User: The target is a DUF7344 domain-containing protein from Haloarculaceae: MTGQETRTQPSLDAALTALADRKRRRVLVSLFGSGPESPSPPLHLHELHRVETEPQSFEIDMCHVHLPKLADEGYIQWDRDTGEIARGPRFDELRPLLDCLVENADELSGDVF

The starting antibody Fv, with heavy (HC) and light (LC) chains each numbered sequentially: VH: QVQLQESGAEVMKPGASVKISCKATGYTFEDNYQEWVKQRPGHGLEWIGEINLEKGYAYYNEKFKGKATFTADTSSNTAYMQLSSLTSEDSAVYYCARQGIILLYWGQGTTLTVSS VL: DIELTQSPATLSVTPGDSVSLSCRASQSLTAIFHWYQQKSHESPRLLIKYIRYRASGIPSRFSGSGSGTDFTLSINSVETEDFGMYFCQQTNYLPITFGGGTKLEIK

Backbone model:
Amino acid sequence: MTGQETRTQPSLDAALTALADRKRRRVLVSLFGSGPESPSPPLHLHELHRVETEPQSFEIDMCHVHLPKLADEGYIQWDRDTGEIARGPRFDELRPLLDCLVENADELSGDVF
Amino acid sequence: QVQLQESGAEVMKPGASVKISCKATGYTFEDNYQEWVKQRPGHGLEWIGEINLEKGYAYYNEKFKGKATFTADTSSNTAYMQLSSLTSEDSAVYYCARQGIILLYWGQGTTLTVSS
Amino acid sequence: DIELTQSPATLSVTPGDSVSLSCRASQSLTAIFHWYQQKSHESPRLLIKYIRYRASGIPSRFSGSGSGTDFTLSINSVETEDFGMYFCQQTNYLPITFGGGTKLEIK
Repeated sequence: MTGQETRTQPSLDAALTALADRKRRRVLVSLFGSGPESPSPPLHLHELHRVETEPQSFEIDMCHVHLPKLADEGYIQWDRDTGEIARGPRFDELRPLLDCLVENADELSGDVF
Repeated sequence: QVQLQESGAEVMKPGASVKISCKATGYTFEDNYQEWVKQRPGHGLEWIGEINLEKGYAYYNEKFKGKATFTADTSSNTAYMQLSSLTSEDSAVYYCARQGIILLYWGQGTTLTVSS
Repeated sequence: DIELTQSPATLSVTPGDSVSLSCRASQSLTAIFHWYQQKSHESPRLLIKYIRYRASGIPSRFSGSGSGTDFTLSINSVETEDFGMYFCQQTNYLPITFGGGTKLEIK
């Protein structure tokens, strides 16, 4: 029996894991835009500098943990040569959850992004 | 959830300094940045800068470097902005606001009048 | 600095009219773009967050749209409590900047 296309099921756990860190949520909401068809300019790491960590440890965490995690799942594309961060091929899988978070952020204490 | 209470209006002479306070009450957040915004009639809103209340990191709009200095008292959840060498150009309403990339909570504003 | 140019500077309308307020950025922006309302003698209030999401308590007659450099705030059937100033804001690049504002006033 072959030909069953059980790609590991679209993982809600993978999406929730991606969203389980504020720094990753900040990256993802920056790329979100008005919808799948809307363009989003490239994002650079320094635009996230205002997150509440020491600047040096922020860059270490982003470069060694968070950006690779998002890129490995296909949610973003990260060009290490230019430093540019863009939507990945699986970015749109996050949109229903991002919509929910953005819409309800005011009621969720304001630390959402 | 968060309420921001600023200190009262000030009338100052040119060359003086003034310190405006902003006390936050309500639920405290991970991202503890507080923004400062200037509003003059006919000039709209200008971002002065921000301070992290827990860590003390301050970031200034280049236009306000040397004019504004931010400090914080974490134990009272109060941020301070000192404006130095006052001129008539400093006459404005000054807001504190929170937080981070979106300004959801605003103080009531502090009116500063600088006159000779 | 990112320049945000709001137009028109003033809109004079009769209650019941529908209007659009424009904000144009000097370069392309991400979704971190917001609209604020400020009534006379009040602090600004968040109106529309992340281009198109209404803040809590904002009536459905308000909507936001746009991408890239061009953003629009729409008010369907203006009500008397809507008169006041409207500002756009970006946080993509420091310094944080605001548009010059659009005054919505009664005709």

Model: All structures and outcomes here are computer predictions, with no binding measurements behind them.

User: HC Ile101 rests against target Arg26, and LC Thr30 against target Ser30. What does HC Ile101→Leu + LC Thr30→Arg do to binding?

Model: It strengthens predicted binding, making this the best design so far. Leu101 adds contact with target Phe113. Arg30 reaches the target's Pro41 and Pro42 backbone with hydrogen bonds and forms a salt bridge with Glu47. Its length and charge probably help, though either mutation could contribute.

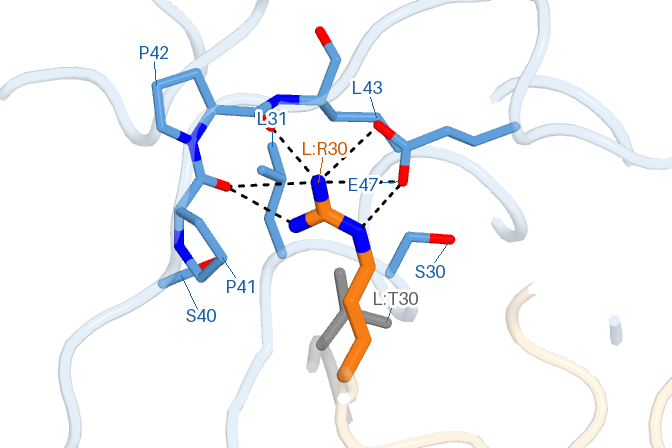
LC Thr30→Arg near target Ser30, Pro41, Pro42 and Glu47, with the old side chain gray, the new one orange and the target blue. These views use one predicted model apiece and draw its polar contacts as dashes; the description keeps to bonds found in a majority of the models.

User: HC Leu101 touches target Arg26 and Phe113, while LC Tyr50 lies against target Val29, Val102 and Phe113. Would HC Leu101→Met + LC Tyr50→Gly tighten or loosen the grip?

Model: Loosen it greatly, the model predicts. Met101 trades target Arg26 for Val29, and Gly50 only grazes Val102. Stripping the ring from that hydrophobic patch is the likeliest cause.

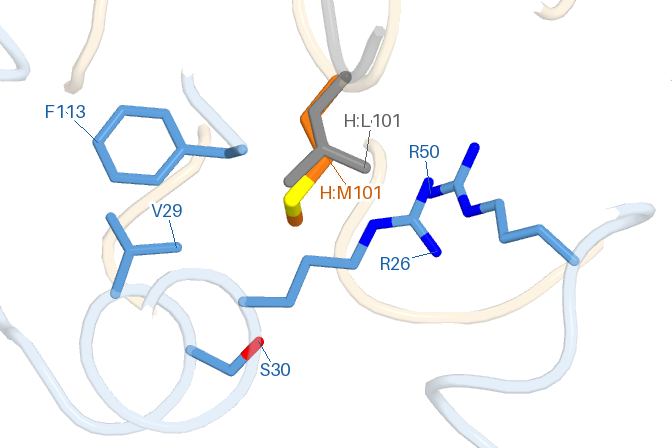
HC Leu101→Met near target Arg26, Val29 and Phe113.

User: HC Tyr33 contacts target Val51, and HC Tyr57 target Glu52 and Thr53. Weaker or stronger: the binder with HC Tyr33→Phe + HC Tyr57→Phe?

Model: Neither, by prediction, so the pair is set aside. Phe33 keeps its contact, while Phe57 only brushes the target loop. Both hydroxyls seem dispensable.

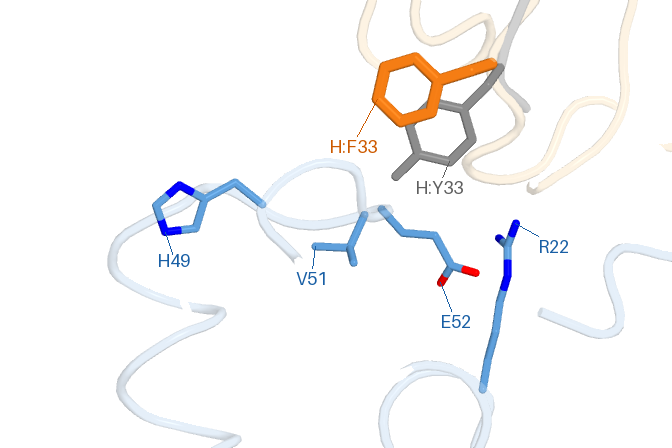
HC Tyr33→Phe near target His49, Val51 and Glu52.

User: HC Gln99 skims target Asp111. LC Lys49, in the framework, bonds to the target's Val102 and Glu103 backbone and pairs with Asp106. LC Tyr93 touches target Glu47. Tell me if HC Gln99→Asn + LC Lys49→Asn + LC Tyr93→Lys compromises binding.

Model: Yes, predicted binding is compromised. Asn99 gains a hydrogen bond to target Gly110, but Asn49 loses the lysine's bonds and Lys93 finds no lasting contact. Short, neutral asparagine probably cannot replace lysine against this acidic helix.

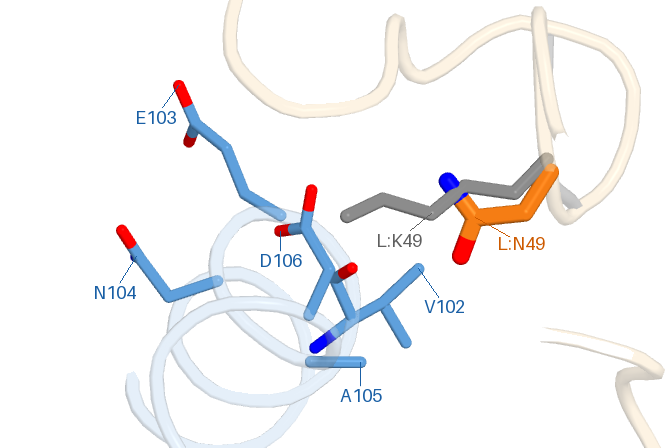
LC Lys49→Asn near target Val102, Glu103 and Asp106.

User: With HC Tyr57 still on target Glu52 and Thr53, and LC Tyr93 on target Glu47, how would HC Tyr57→Phe + LC Tyr93→Trp change the interaction?

Model: It likely wouldn't, according to the model, and neither mutation is kept. Phe57 scarcely meets target Thr53, and Trp93 preserves the Glu47 contact, suggesting that either ring serves there.

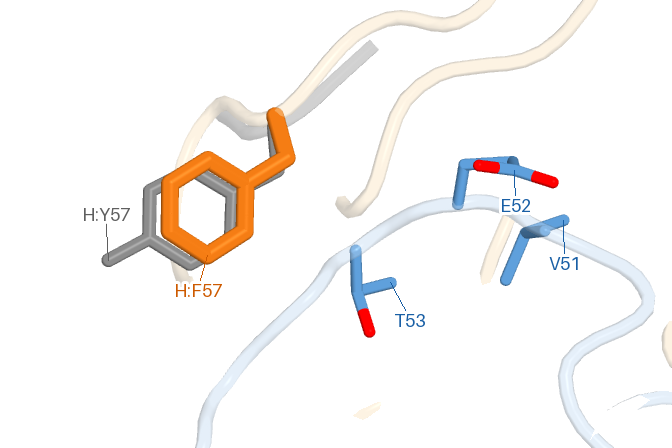
HC Tyr57→Phe near target Val51, Glu52 and Thr53.

User: HC Gly100 sits loosely by target Arg22, Arg26 and Phe113, LC Tyr50 covers the hydrophobic patch, and LC Leu94 has no stable contact. Does the binder bind better with HC Gly100→Ala + LC Tyr50→Lys + LC Leu94→Phe?

Model: No, worse, as modelled. Ala100 makes only glancing contact, and Phe94 meets target Arg50. Lys50 bonds to the target's Val29 and Phe32 backbone but leaves Phe113. A charged chain may be a poor substitute for the ring on this nonpolar surface.

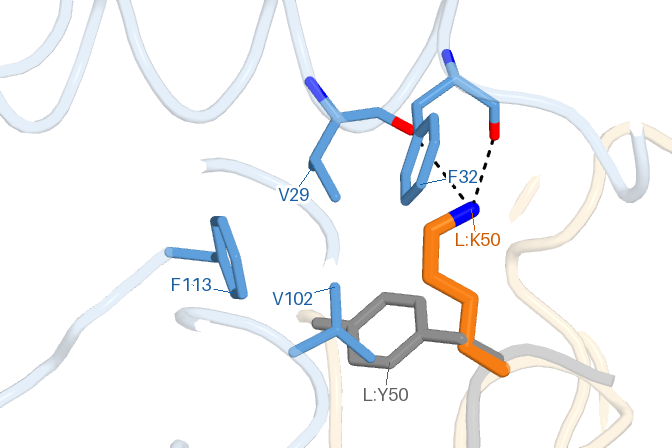
LC Tyr50→Lys near target Val29, Phe32, Val102 and Phe113.

User: HC Leu104 leans on target Asp106. LC Arg52 bonds to the target's Ser34 backbone and pairs with Asp99. What does HC Leu104→Phe + LC Arg52→Tyr do to binding?

Model: It is expected to weaken it. Phe104 adds contact with target Ala105. Tyr52 stays against Ser34 but loses the hydrogen bond and salt bridge. Those losses may matter, as may the extra bulk at HC 104.

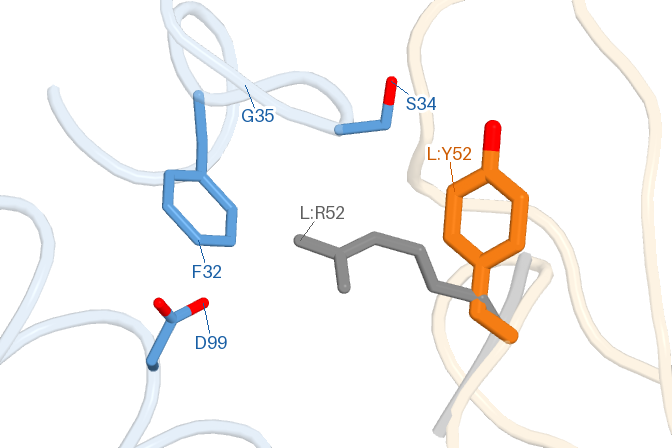
LC Arg52→Tyr near target Ser34 and Asp99.

User: HC Tyr57 touches target Glu52 and Thr53, HC Gly100 lies near target Arg26, and LC Arg52 holds target Ser34 and Asp99. Would HC Tyr57→Met + HC Gly100→Tyr + LC Arg52→His tighten or loosen the grip?

Model: Loosen it sharply, in the prediction. Met57 retains target Thr53, and His52 hardly reaches Ser34. Tyr100 meets target Arg26 and Arg50 and bonds to Leu48, while HC Leu101 and LC Tyr50 both lose Phe113. The added ring may displace its neighbors.

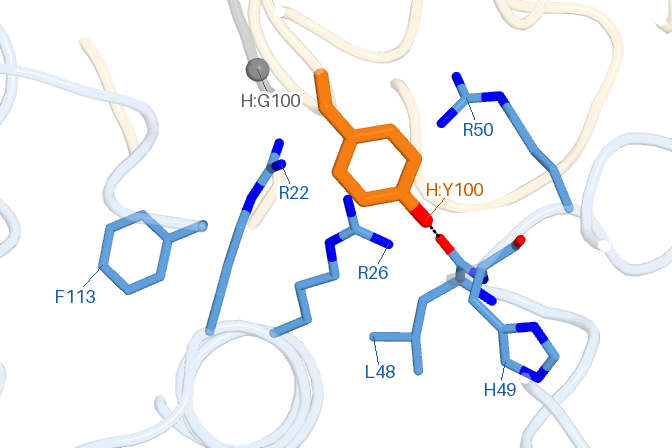
HC Gly100→Tyr near target Arg26, Leu48, Arg50 and Phe113.

User: HC Gln99 grazes target Asp111, and LC Arg52 again starts on target Ser34 and Asp99. Weaker or stronger: the binder with HC Gln99→Tyr + LC Arg52→Gln?

Model: Neither, as computed, so nothing carries forward. Tyr99 bonds to the target's Gly110 and Asp111 backbone. Gln52 loses the salt bridge but, unlike tyrosine or histidine, keeps the Ser34 hydrogen bond. That bond may matter more than charge, unless Tyr99 is offsetting a loss.

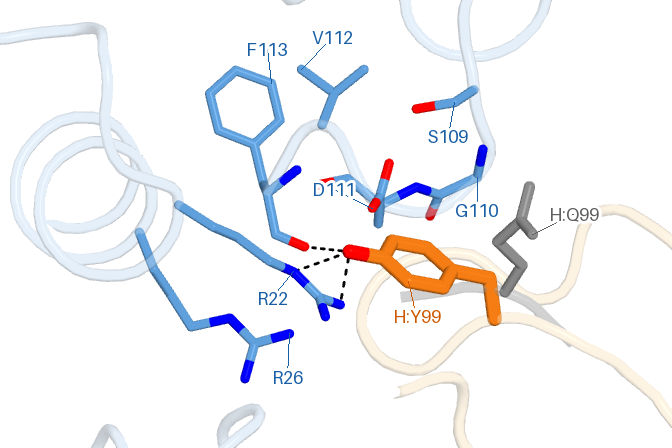
HC Gln99→Tyr near target Gly110, Asp111 and Phe113.

User: HC Tyr57 lies along target Glu52 and Thr53, and LC Ala55 just reaches target Asp106. Tell me if HC Tyr57→Asn + LC Ala55→Lys compromises binding.

Model: No, predicted binding is intact, though no better, and the pair is dropped. Asn57 keeps target Thr53, so a ring seems optional there. Lys55 settles against Asp106 while LC Lys49 fits it less snugly, perhaps an even trade.

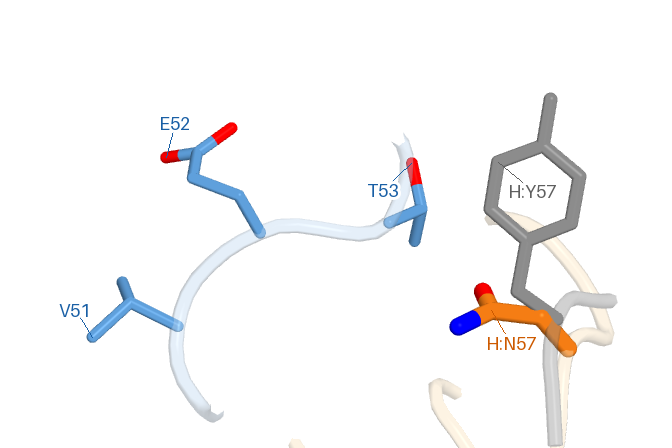
HC Tyr57→Asn near target Val51, Glu52 and Thr53.

User: HC Glu50 lightly touches target Val51, and HC Leu104 rests on target Asp106. How would HC Glu50→Thr + HC Leu104→Phe change the interaction?

Model: It would weaken it, the model suggests. Thr50 sits against target Val51 and Phe104 stays on Asp106, where LC Lys49 loosens. The contacts explain little, though removing an acid near target Arg50 could hurt, and Phe104 has now appeared in both this and an earlier weaker variant.

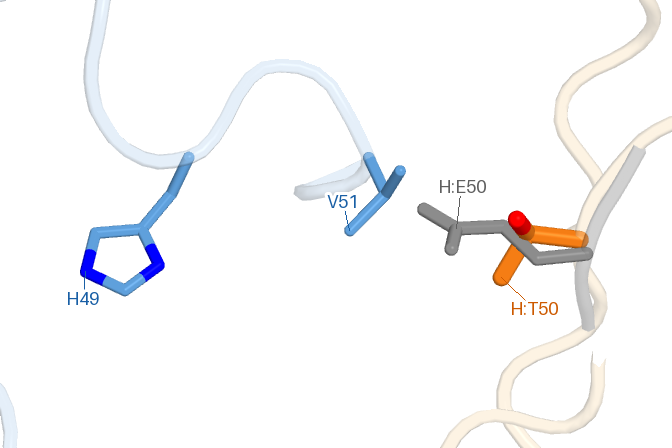
HC Glu50→Thr near target His49 and Val51.

User: HC Glu50 is by target Val51, and LC Arg30 bonds to target Pro41, Pro42 and Glu47. Does the binder bind better with HC Glu50→Phe + LC Arg30→Val?

Model: No, it is predicted to be much worse. Phe50 meets target Arg50 and Thr53. Val30 touches target Ser30, Leu31 and Pro41, but cannot make arginine's hydrogen bonds or salt bridge. That loss probably hurts, and replacing the acid may add to it.

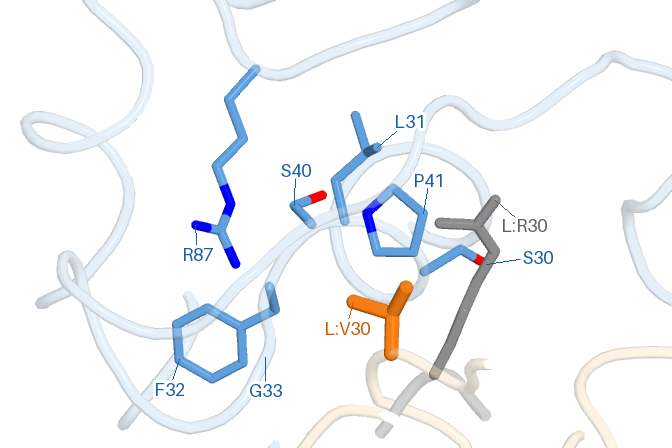
LC Arg30→Val near target Ser30, Leu31 and Pro41.

User: HC Gly100 is near target Arg26, HC Leu104 on target Asp106, and LC Tyr50 on target Val29, Val102 and Phe113. What does HC Gly100→Ala + HC Leu104→Met + LC Tyr50→Trp do to binding?

Model: It weakens modelled binding. Ala100's backbone bonds to target Arg50, Met104 adds Ala105, and Trp50 keeps the tyrosine's partners. HC Leu101 slips off target Arg26 and LC Lys49 loosens against Asp106, but the contacts point to no clear cause.

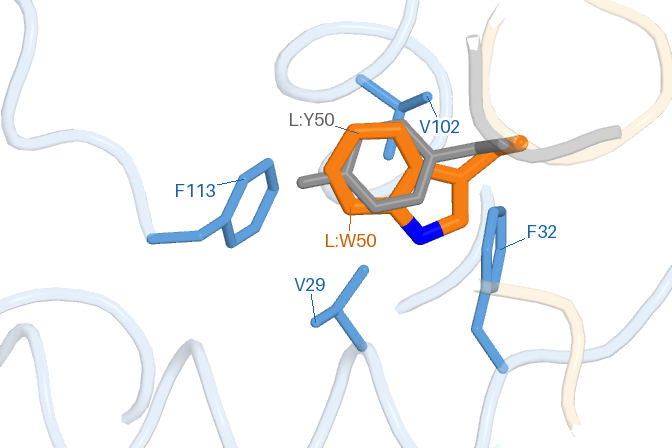
LC Tyr50→Trp near target Val29, Val102 and Phe113.

User: HC Tyr33 touches target Val51, LC Ala55 skims target Asp106, and LC Ile96 has no lasting contact. Would HC Tyr33→Phe + LC Ala55→Lys + LC Ile96→Asp tighten or loosen the grip?

Model: Tighten it, by prediction, making this the best design so far. Phe33 spans target Arg50, Val51 and Glu52, Lys55 meets Asp106, and Asp96 forms a salt bridge with Arg50. Phe33 and Lys55 each appeared in neutral variants, so the new charge pair is the likeliest contributor, although it is never tested alone.

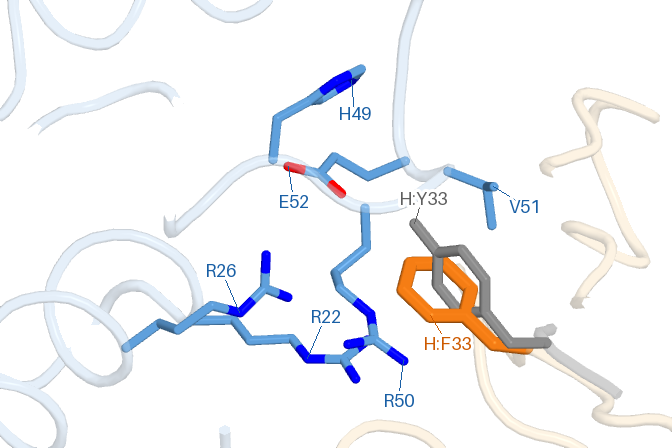
HC Tyr33→Phe near target Arg50, Val51 and Glu52.

User: HC Asp31's backbone bonds to target Arg22, while HC Leu53 and HC Glu54 have no steady partners. Weaker or stronger: the binder with HC Asp31→Glu + HC Leu53→Pro + HC Glu54→Lys?

Model: Neither, as predicted, so these are not kept. Glu31 gives up the bond, while HC Asn32 gains one to target Asp111, perhaps compensating. Pro53 and Lys54 stay clear of the target.

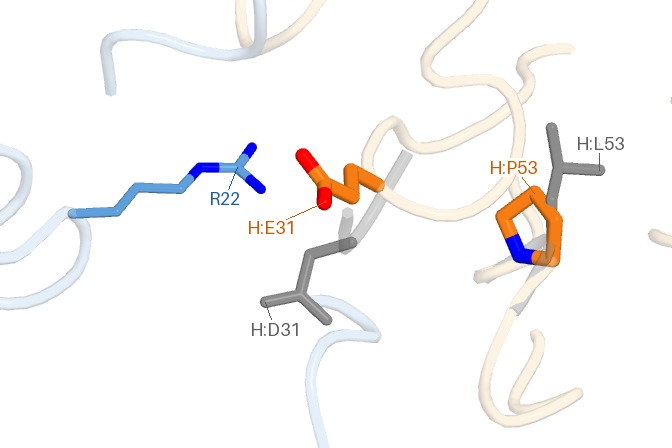
HC Asp31→Glu and HC Leu53→Pro, shown with target Arg22.

User: Which design is best overall, and what does this target want?

Model: The best carries HC Tyr33→Phe + HC Ile101→Leu + LC Thr30→Arg + LC Ala55→Lys + LC Ile96→Asp. It is predicted to bind better than the start, with a confidently modelled interface: VH: QVQLQESGAEVMKPGASVKISCKATGYTFEDNFQEWVKQRPGHGLEWIGEINLEKGYAYYNEKFKGKATFTADTSSNTAYMQLSSLTSEDSAVYYCARQGLILLYWGQGTTLTVSS VL: DIELTQSPATLSVTPGDSVSLSCRASQSLRAIFHWYQQKSHESPRLLIKYIRYRKSGIPSRFSGSGSGTDFTLSINSVETEDFGMYFCQQTNYLPDTFGGGTKLEIK

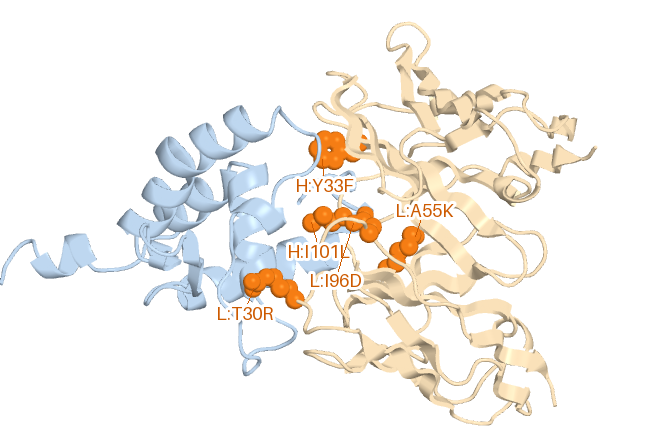
The final complex, with the target pale blue, the binder pale orange and the side chains that differ from the start as orange spheres.

The predictions favor complementary charges around a hydrophobic patch. LC Tyr50 and HC Leu101 cover the patch formed by target Val29, Val102 and Phe113. Long, positive side chains suit LC 30, facing target Glu47, and LC 49, facing target Asp106. Acids at LC 96 and HC 50 pair with target Arg50, with HC Phe33 alongside. LC 52 appears to need a hydrogen bond to target Ser34, from arginine or glutamine, and LC 93 suits an aromatic ring. HC 57 is more permissive.

The predictions argue against shortening LC Arg30 or LC Lys49, putting a ring at LC 52, or replacing LC Tyr50, HC Glu50, HC Gly100 or HC Leu104. Every such variant fares worse, though each includes other mutations that may share the blame.